# Fitting a minibinder to the strands of a Pannonibacter protease

This site on an ATP-dependent zinc protease from Pannonibacter poses a problem of mixed chemistry. Its strands set greasy leucine and valine side chains among arginines and acidic residues, so a binder has to cover nonpolar surface without burying charges that lack a partner. The candidate is a helical minibinder of 65 residues. All structures and outcomes here are computed rather than measured, and real binding may differ.

Target sequence: MSMSTDPTPSRSSATPTELDGKLVVGWKEWVSLPDLGVPRLMAKFDTGARSSALHVPRAQVIEIDGRAHVNFDLDTDAPDAGGLLRHTAPLLDLRRVKSSSGHAEQRLTIHTTLSFAGLQWQIELTLTDRSDMKLPMLVGRSAMHSRLIIDPSRSFLAGRRVRKPSQKSR

Starting binder: MSEEEYRKVFDKLFLKLTKRSNDLEMIGVLLEFGIIDHKVFGLTDEEKDDFIDAKVKYYDKYLKQ

The predicted pose of the binder on its target:
Amino acid sequence: MSMSTDPTPSRSSATPTELDGKLVVGWKEWVSLPDLGVPRLMAKFDTGARSSALHVPRAQVIEIDGRAHVNFDLDTDAPDAGGLLRHTAPLLDLRRVKSSSGHAEQRLTIHTTLSFAGLQWQIELTLTDRSDMKLPMLVGRSAMHSRLIIDPSRSFLAGRRVRKPSQKSR
Amino acid sequence: MSEEEYRKVFDKLFLKLTKRSNDLEMIGVLLEFGIIDHKVFGLTDEEKDDFIDAKVKYYDKYLKQ
């Protein structure tokens, strides 16, 4: 069982541990937002926040067929979009969110898919123009559900780069 | 009240408010409490009451979870 080393992990490819049916992950990880065309961004998993947040430099309400929608830009490193992606999604809600400074604000909120650690699920995502956010995305308690346990002393336990364009070593 | 009924009431009133103001903080206060002068935003008393009723029923649903 120990002669061959062929199954040796080559990178920070540690498989996340399960505990009580939940995945143990770091306080920051690489995620993707496939519905928004974001193959990779760094997210903070923050048990101190109920709501998830994404930094967007612009968001506005528009009406489509009598229903409110949010039209917004994403400030990403997506190479094929010239640095900005533009999206429209149905408005879920206008939610009051308290920041870490204790200051409350009203945020346009949408549904989207979070892809992380081999899992995908729907989350509620608030949109904010907060360029002072240290990371572009925060994943809050409502998105974690009963799926995750956060190890506050570790990061990148899922380890794997979330890949959308594999240009190297095809 | 169902979430879909809440959605319809919310969208109707929210879209009307956004035609009058881009200030999400002001809109949020009106939507949350209905105690700001709703007529400045072009809402009738009935429209305000409809939203408040829907929000109380929807909010109570989530408070019990």
């Amino acid at each position: 069982m120990s002669m061959s080393t062929d199954p040796t992990p080559s990178r920070s490819s540690a498989t996340p541990t399960e505990l009580d049916g939940k995945l143990v992950v770091g306080w920051k990880e690489w995620v993707s937002l496939p519905d928004l065309g974001v193959p990779r961004l760094m997210a903070k998993f923050d048990t101190g926040a109920r709501s998830s947040a994404l930094h967007v430099p612009r968001a506005q309400v528009i009406e489509i067929d009598g229903r409110a929608h949010v039209n917004f830009d994403l400030d990403t490193d997506a190479p094929d979009a010239g640095g900005l992606l533009r999206h429209t999604a149905p408005l879920l809600d206008l939610r009051r969110v308290k920041s870490s400074s204790g200051h409350a604000e009203q945020r346009l909120t949408i549904h989207t898919t979070l892809s992380f650690a081999g899992l995908q699920w729907q989350i509620e995502l608030t949109l904010t123009d907060r360029s002072d956010m240290k990371l572009p995305m925060l994943v809050g308690r409502s998105a974690m559900h009963s799926r995750l346990i956060i190890d506050p002393s570790r990061s990148f336990l899922a380890g794997r780069r979330v890949r959308k364009p594999s240009q190297k070593s095809r | 009240m169902s979430e879909e009924e809440y959605r319809k009431v919310f969208d109707k009133l929210f879209l009307k408010l956004t035609k009058r103001s881009n200030d999400l903080e002001m809109i949020g206060v009106l939507l949350e409490f209905g105690i700001i002068d709703h007529k400045v935003f072009g809402l009738t008393d009935e429209e305000k009451d409809d939203f408040i009723d829907a929000k109380v029923k929807y909010y109570d649903k989530y408070l019990k979870q």

At the outset, the binder's first helix lies against target Val61, Glu63, Arg67, Ala68, Leu91, Leu92 and Leu94. Its second helix reaches target Arg96, Glu105, Gln106 and Leu108. Each step changes the incumbent, the best binder so far, and is judged against it.

## The leucine patch and a binder loop

Should I expect Phe14Ile with Glu32Arg to leave binding intact, or change it? Change it, for the better, in the prediction, and the pair becomes the incumbent. In the first helix, Phe14 touches target Val61, Leu91 and Leu94, whereas the smaller Ile14 keeps only Leu91. In the second, Glu32's salt bridge to target Arg96 gives way to Arg32 resting against that residue.

Elsewhere, binder Glu4 gains a salt bridge to target Arg67, binder Asp11 reaches target Ala68, and binder Leu15 leaves Arg67. The first helix may be seated better, but neither change can be credited alone.

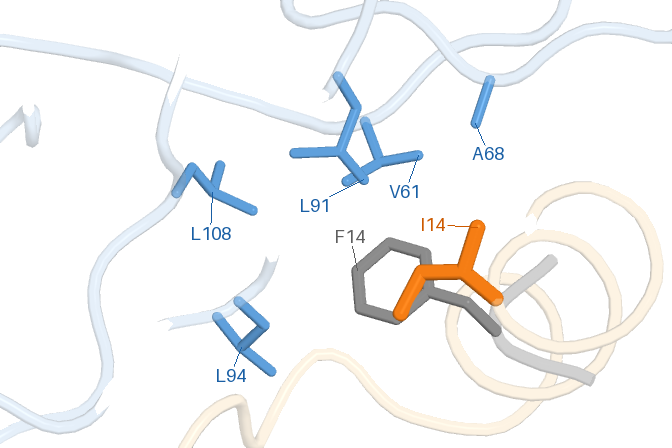
Phe14Ile near target Val61, Leu91 and Leu94, with the old side chain gray, the new one orange and target residues blue. Dashes in these pictures mark polar contacts in a single prediction; a bond that most other predictions lack is treated as absent in the text.

True or false: Val40Lys weakens binding? False; predicted binding barely shifts, and the incumbent stays. Neither side chain at this loop position makes lasting contact with the target, although binder Arg7 stops packing against target Leu92.

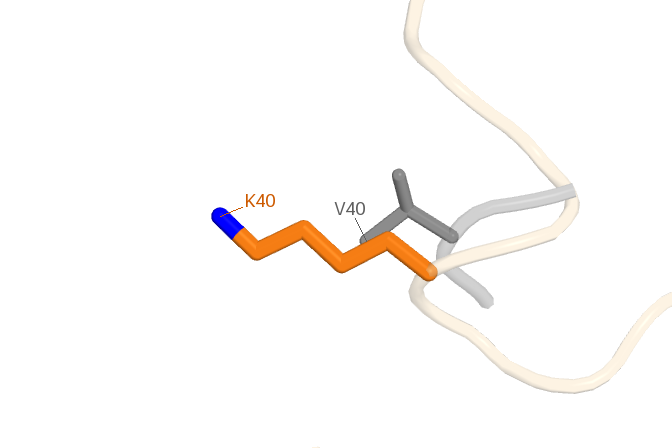
Val40Lys, with no target residue near enough to draw.

Ile14Thr: keep or toss? Toss; modelled binding worsens sharply. Ile14 rests on target Leu91, while the threonine variant cannot be placed reliably on the target. A smaller side chain bearing a hydroxyl is probably a poor partner for that leucine.

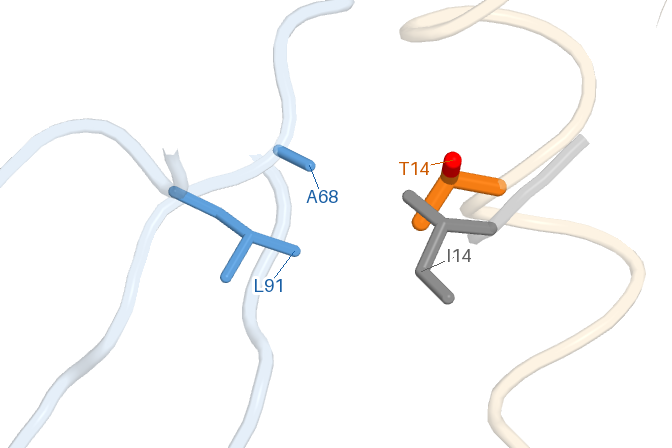
Ile14Thr laid onto the earlier pose, beside target Ala68 and Leu91.

## The first helix's contact face and the third helix

Does the variant with Thr18Val and Lys55Asn lose affinity? Yes, it is predicted to lose a great deal, and it is dropped. In the incumbent, Thr18 touches target Val61, and Lys55, in the third helix, has no stable target partner. The variant has no dependable docked arrangement. The old contacts do not explain this, and the two effects cannot be separated.

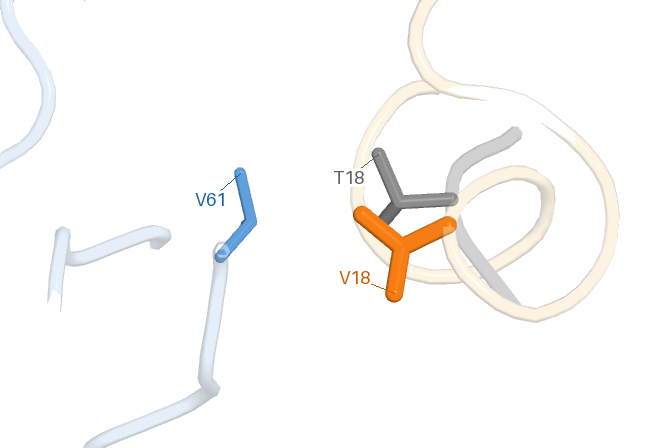
Thr18Val beside target Val61.

Does Asp11Tyr retain, exceed or fall short of the incumbent's binding? It falls far short in the prediction and is discarded. Binder Asp11 fits against target Arg67 and Ala68 and hydrogen-bonds to the Ala68 backbone. With tyrosine, no convincing complex emerges. A short acid plausibly suits this spot beside a positive charge better than a bulky neutral ring does.

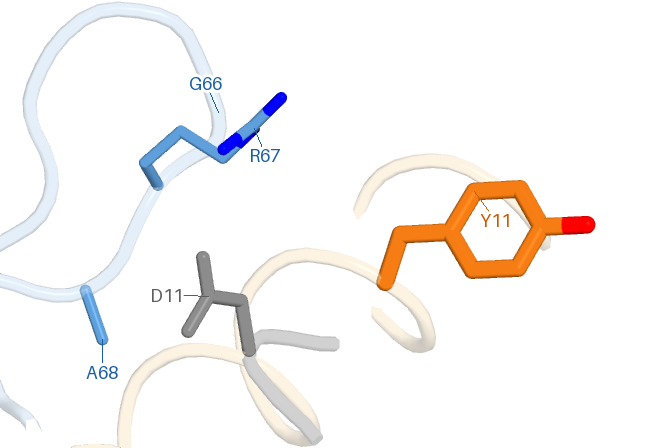
Asp11Tyr laid onto the earlier pose, with target Gly66, Arg67 and Ala68.

How would Ala54Lys change engagement with the target? It strengthens modelled engagement and is carried forward. Neither residue at this third-helix position holds a target contact. Binder Glu4, Arg7 and Asp11 even lose interactions with target Arg67, Leu92 and Ala68, respectively, so the contacts leave the gain unexplained.

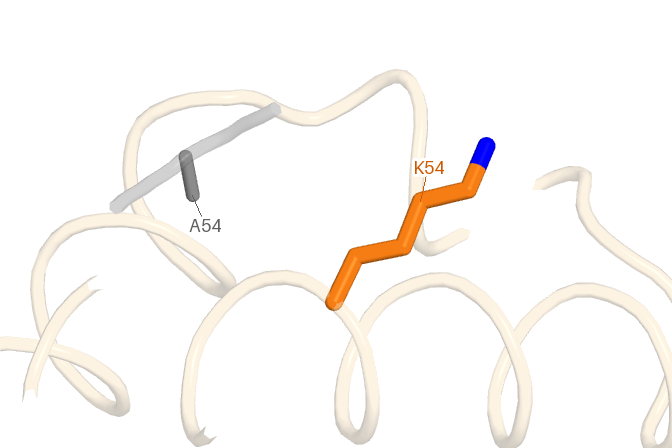
Ala54Lys, with the old binder laid onto the new pose and no target residue within drawing range.

Should I expect Ile14Phe with Leu17Ala to preserve binding, or alter it? Alter it, much for the worse, as computed, so the incumbent stands. Ile14 touches target Leu91, binder Leu17 has no steady target partner, and the variant finds no reliable placement. Since the starting design docks with Phe14, the ring alone is an incomplete explanation. Trimming Leu17 may remove support for the first helix, though that change is not tested alone.

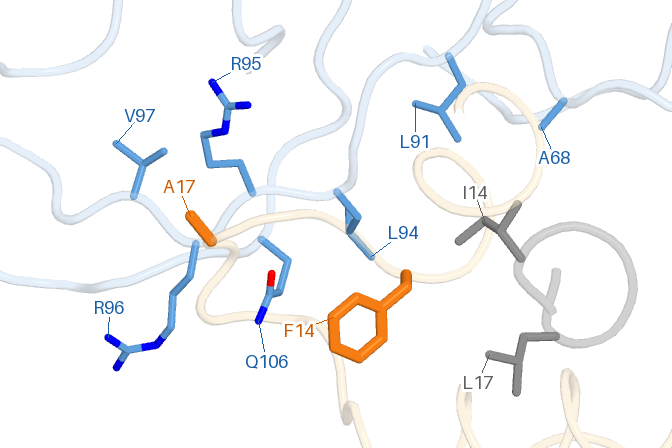
Ile14Phe and Leu17Ala laid onto the earlier pose, near target residues including Ala68, Leu91, Leu94 and Arg96.

True or false: Thr18Val with Lys48Ile makes a weaker binder? False; it is predicted to bind more strongly, and both changes are kept. Val18 touches target Val61 as threonine does, but a methyl replaces the hydroxyl, which may better suit a nonpolar neighbor. Position 48, in the third helix, has no lasting target contact either way, and binder Glu25 loses its contact with target Glu105. Thr18Val has now appeared in both a loss and a gain, so its companion change or the background evidently matters.

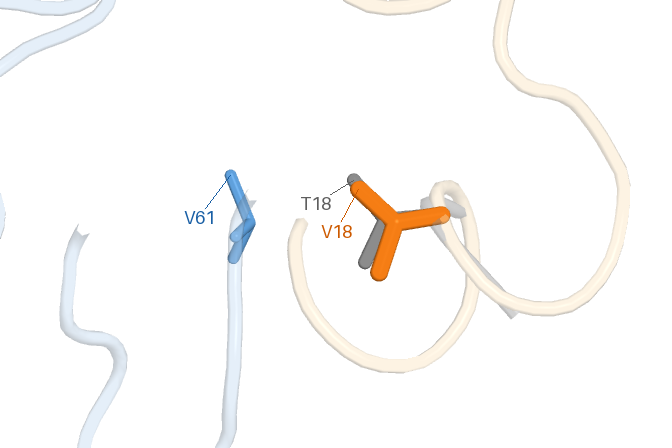
Thr18Val next to target Val61.

Ile36Lys with Lys55Gly: keep or toss? Keep; computed binding improves, making this the incumbent. These positions, in the second and third helices, have no stable target contacts before or after, so the interface offers no explanation. The result does suggest that losing Lys55 is not in itself what harms the earlier Lys55Asn variant.

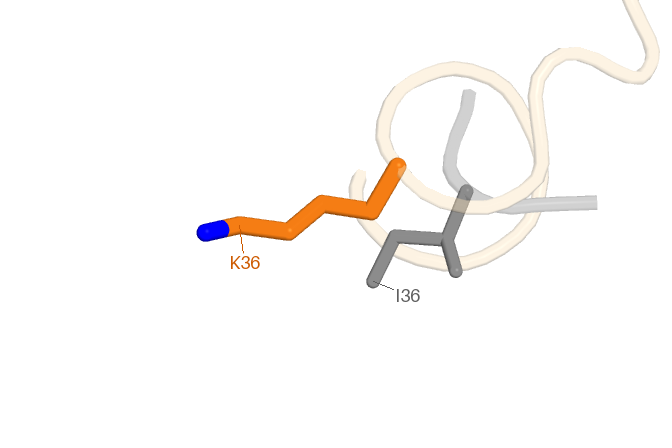
Ile36Lys, with no target residue close enough to show.

## Around target Arg67 and the binder's periphery

Does the variant with Glu4Leu and Asp11Met lose affinity? Yes, predicted affinity drops steeply, and the pair is rejected. In the first helix, Glu4 only grazes target Arg67, while Asp11 sits against target Arg67 and Ala68. The variant cannot be docked with confidence. Removing two acids near an arginine is a plausible cause, and Asp11Tyr points toward position 11, although this pair does not isolate it.

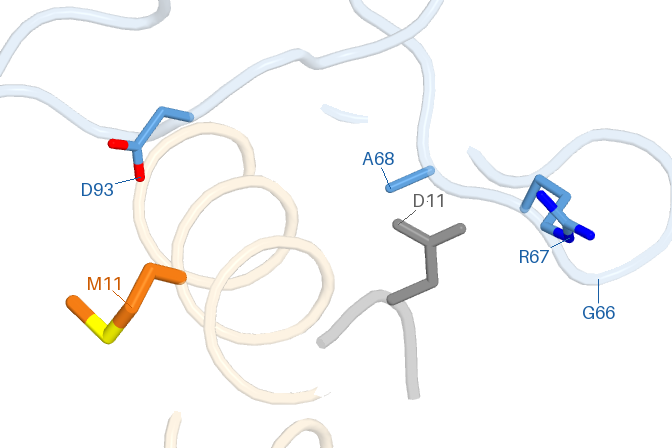
Asp11Met laid onto the earlier pose, with target Gly66, Arg67, Ala68 and Asp93.

Does Val40Lys with Asp50Glu retain, exceed or fall short of the incumbent's binding? It is expected to retain it, and the incumbent stays. Neither the loop position nor the third-helix position engages the target steadily, before or after. Binder Asp11 regains its hydrogen bond to the target Ala68 backbone, without evident benefit.

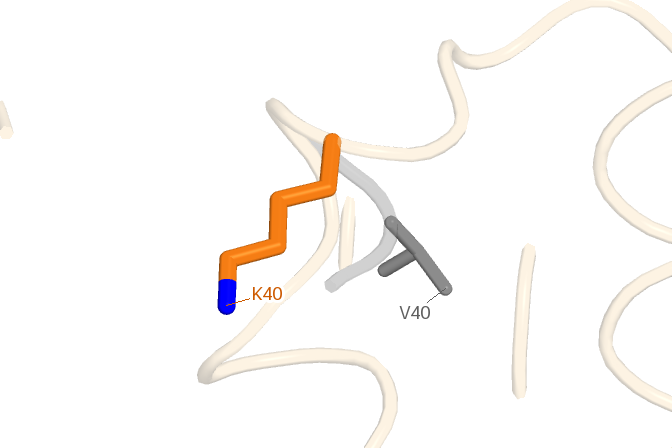
Val40Lys, with the old binder laid onto the new pose and no target residue near enough to appear.

How would Ser21Thr change engagement? It leaves modelled engagement about the same and is not adopted. Both small hydroxyl side chains lack a lasting target partner in this loop. Binder Leu24 and Glu25 pick up contacts with target Leu108 and Gln106, respectively, to little effect.

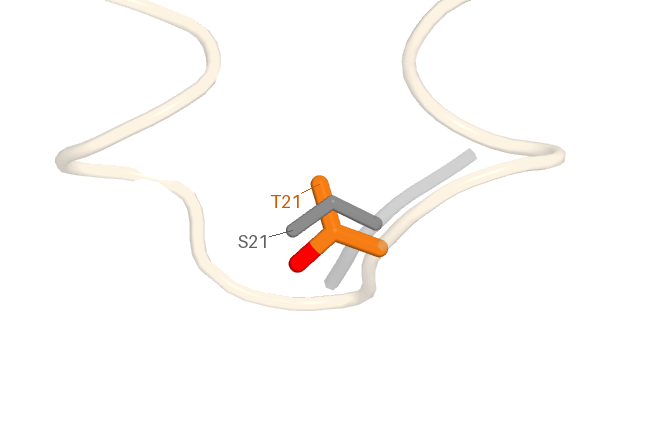
Ser21Thr, with no target residue within drawing range.

Should I expect Leu15Val to leave binding intact, or change it? Change it, for the worse, according to the prediction, so Leu15 remains. Both side chains reach from the first helix to target Glu63 and Ala68, so the list of partners does not explain the loss. Valine is shorter and less comfortable in a helix, and it may fill the space less well.

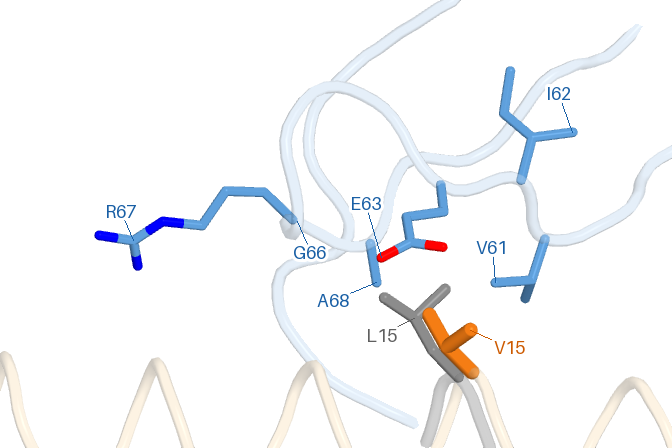
Leu15Val among target residues including Val61, Glu63, Arg67 and Ala68.

True or false: Ser21Thr with Met26Lys weakens binding? False; computed binding hardly moves, and neither change is retained. Old and new side chains alike, in the loop and the second helix, lack stable target contacts, which may explain the tolerance.

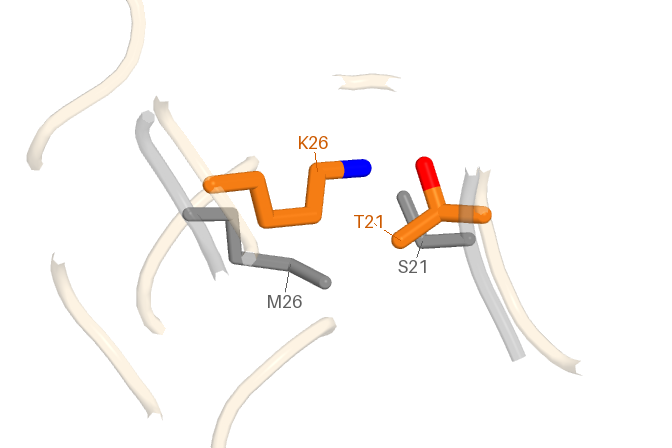
Ser21Thr and Met26Lys, with no target residue close enough to draw.

Lys16Arg with Met26Lys: keep or toss? Either; predicted binding is essentially unaffected, so the incumbent holds. Arginine preserves the positive charge at position 16 of the first helix, and neither position has a steady target partner before or after.

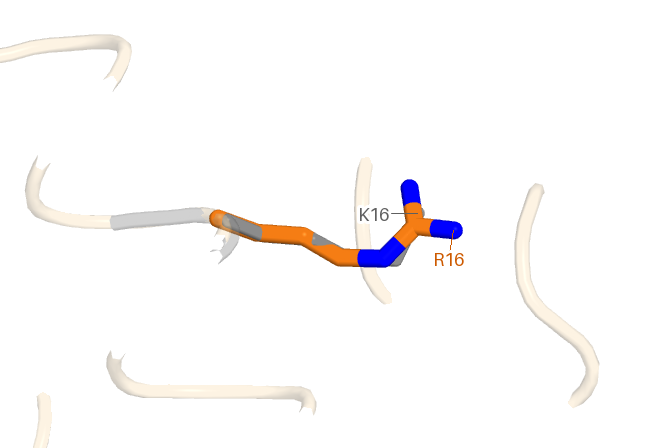
Lys16Arg, with no target residue near enough to show.

Does the variant with Glu4Asp and Lys8Leu lose affinity? No, modelled affinity is preserved, and the incumbent is unchanged. The shorter Asp4 gives up Glu4's faint touch on target Arg67, while Leu8 brushes that arginine just as Lys8 does. Binder Leu15 gains contact with Arg67, but binder Arg7 brings a like charge near it, and these effects may offset each other.

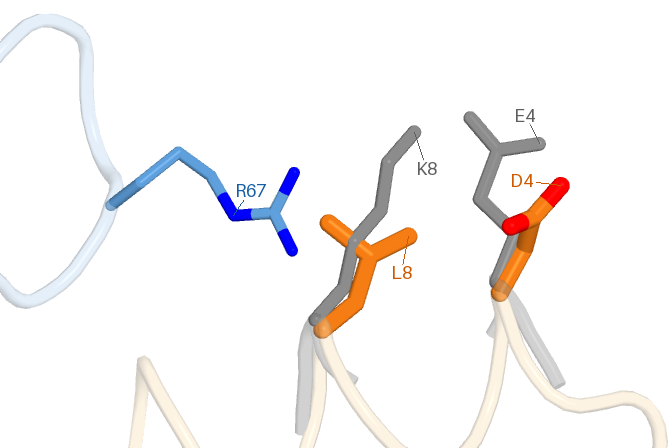
Glu4Asp and Lys8Leu beside target Arg67.

## The whole interface

The best design carries Phe14Ile, Thr18Val, Glu32Arg, Ile36Lys, Lys48Ile, Ala54Lys and Lys55Gly. It is predicted to bind far better than the start, and its interface is modelled with confidence.

Final binder: MSEEEYRKVFDKLILKLVKRSNDLEMIGVLLRFGIKDHKVFGLTDEEIDDFIDKGVKYYDKYLKQ

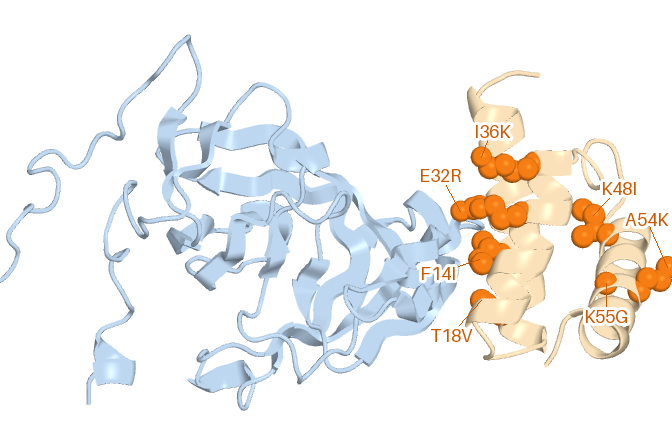
The final complex, with the target pale blue, the binder pale orange and side chains that differ from the start as orange spheres.

The predictions favor a first helix that pairs a short acid with aliphatic side chains: Asp11 against target Arg67 and Ala68, Ile14 on target Leu91, Leu15 against target Glu63 and Ala68, and Val18 on target Val61. Binder Arg7 adds hydrogen bonding to the backbone of target Leu91 and Leu92.

In the second helix, nonpolar Leu24 and Ile27 cover target Leu94, and Glu25 pairs with target Arg96. Binder Arg32 forms a salt bridge with target Asp93 and hydrogen-bonds to the Leu94 backbone. No step isolates these residues, Arg7 or Val18, so their individual worth is less certain. Changes away from the interface, such as Ala54Lys, can also raise predicted binding.

The predictions argue against a small polar residue at binder position 14, shortening Leu15 to valine, and a large neutral replacement for Asp11. More tentatively, because each comes paired with another change, they also disfavor Leu17Ala and Lys55Asn.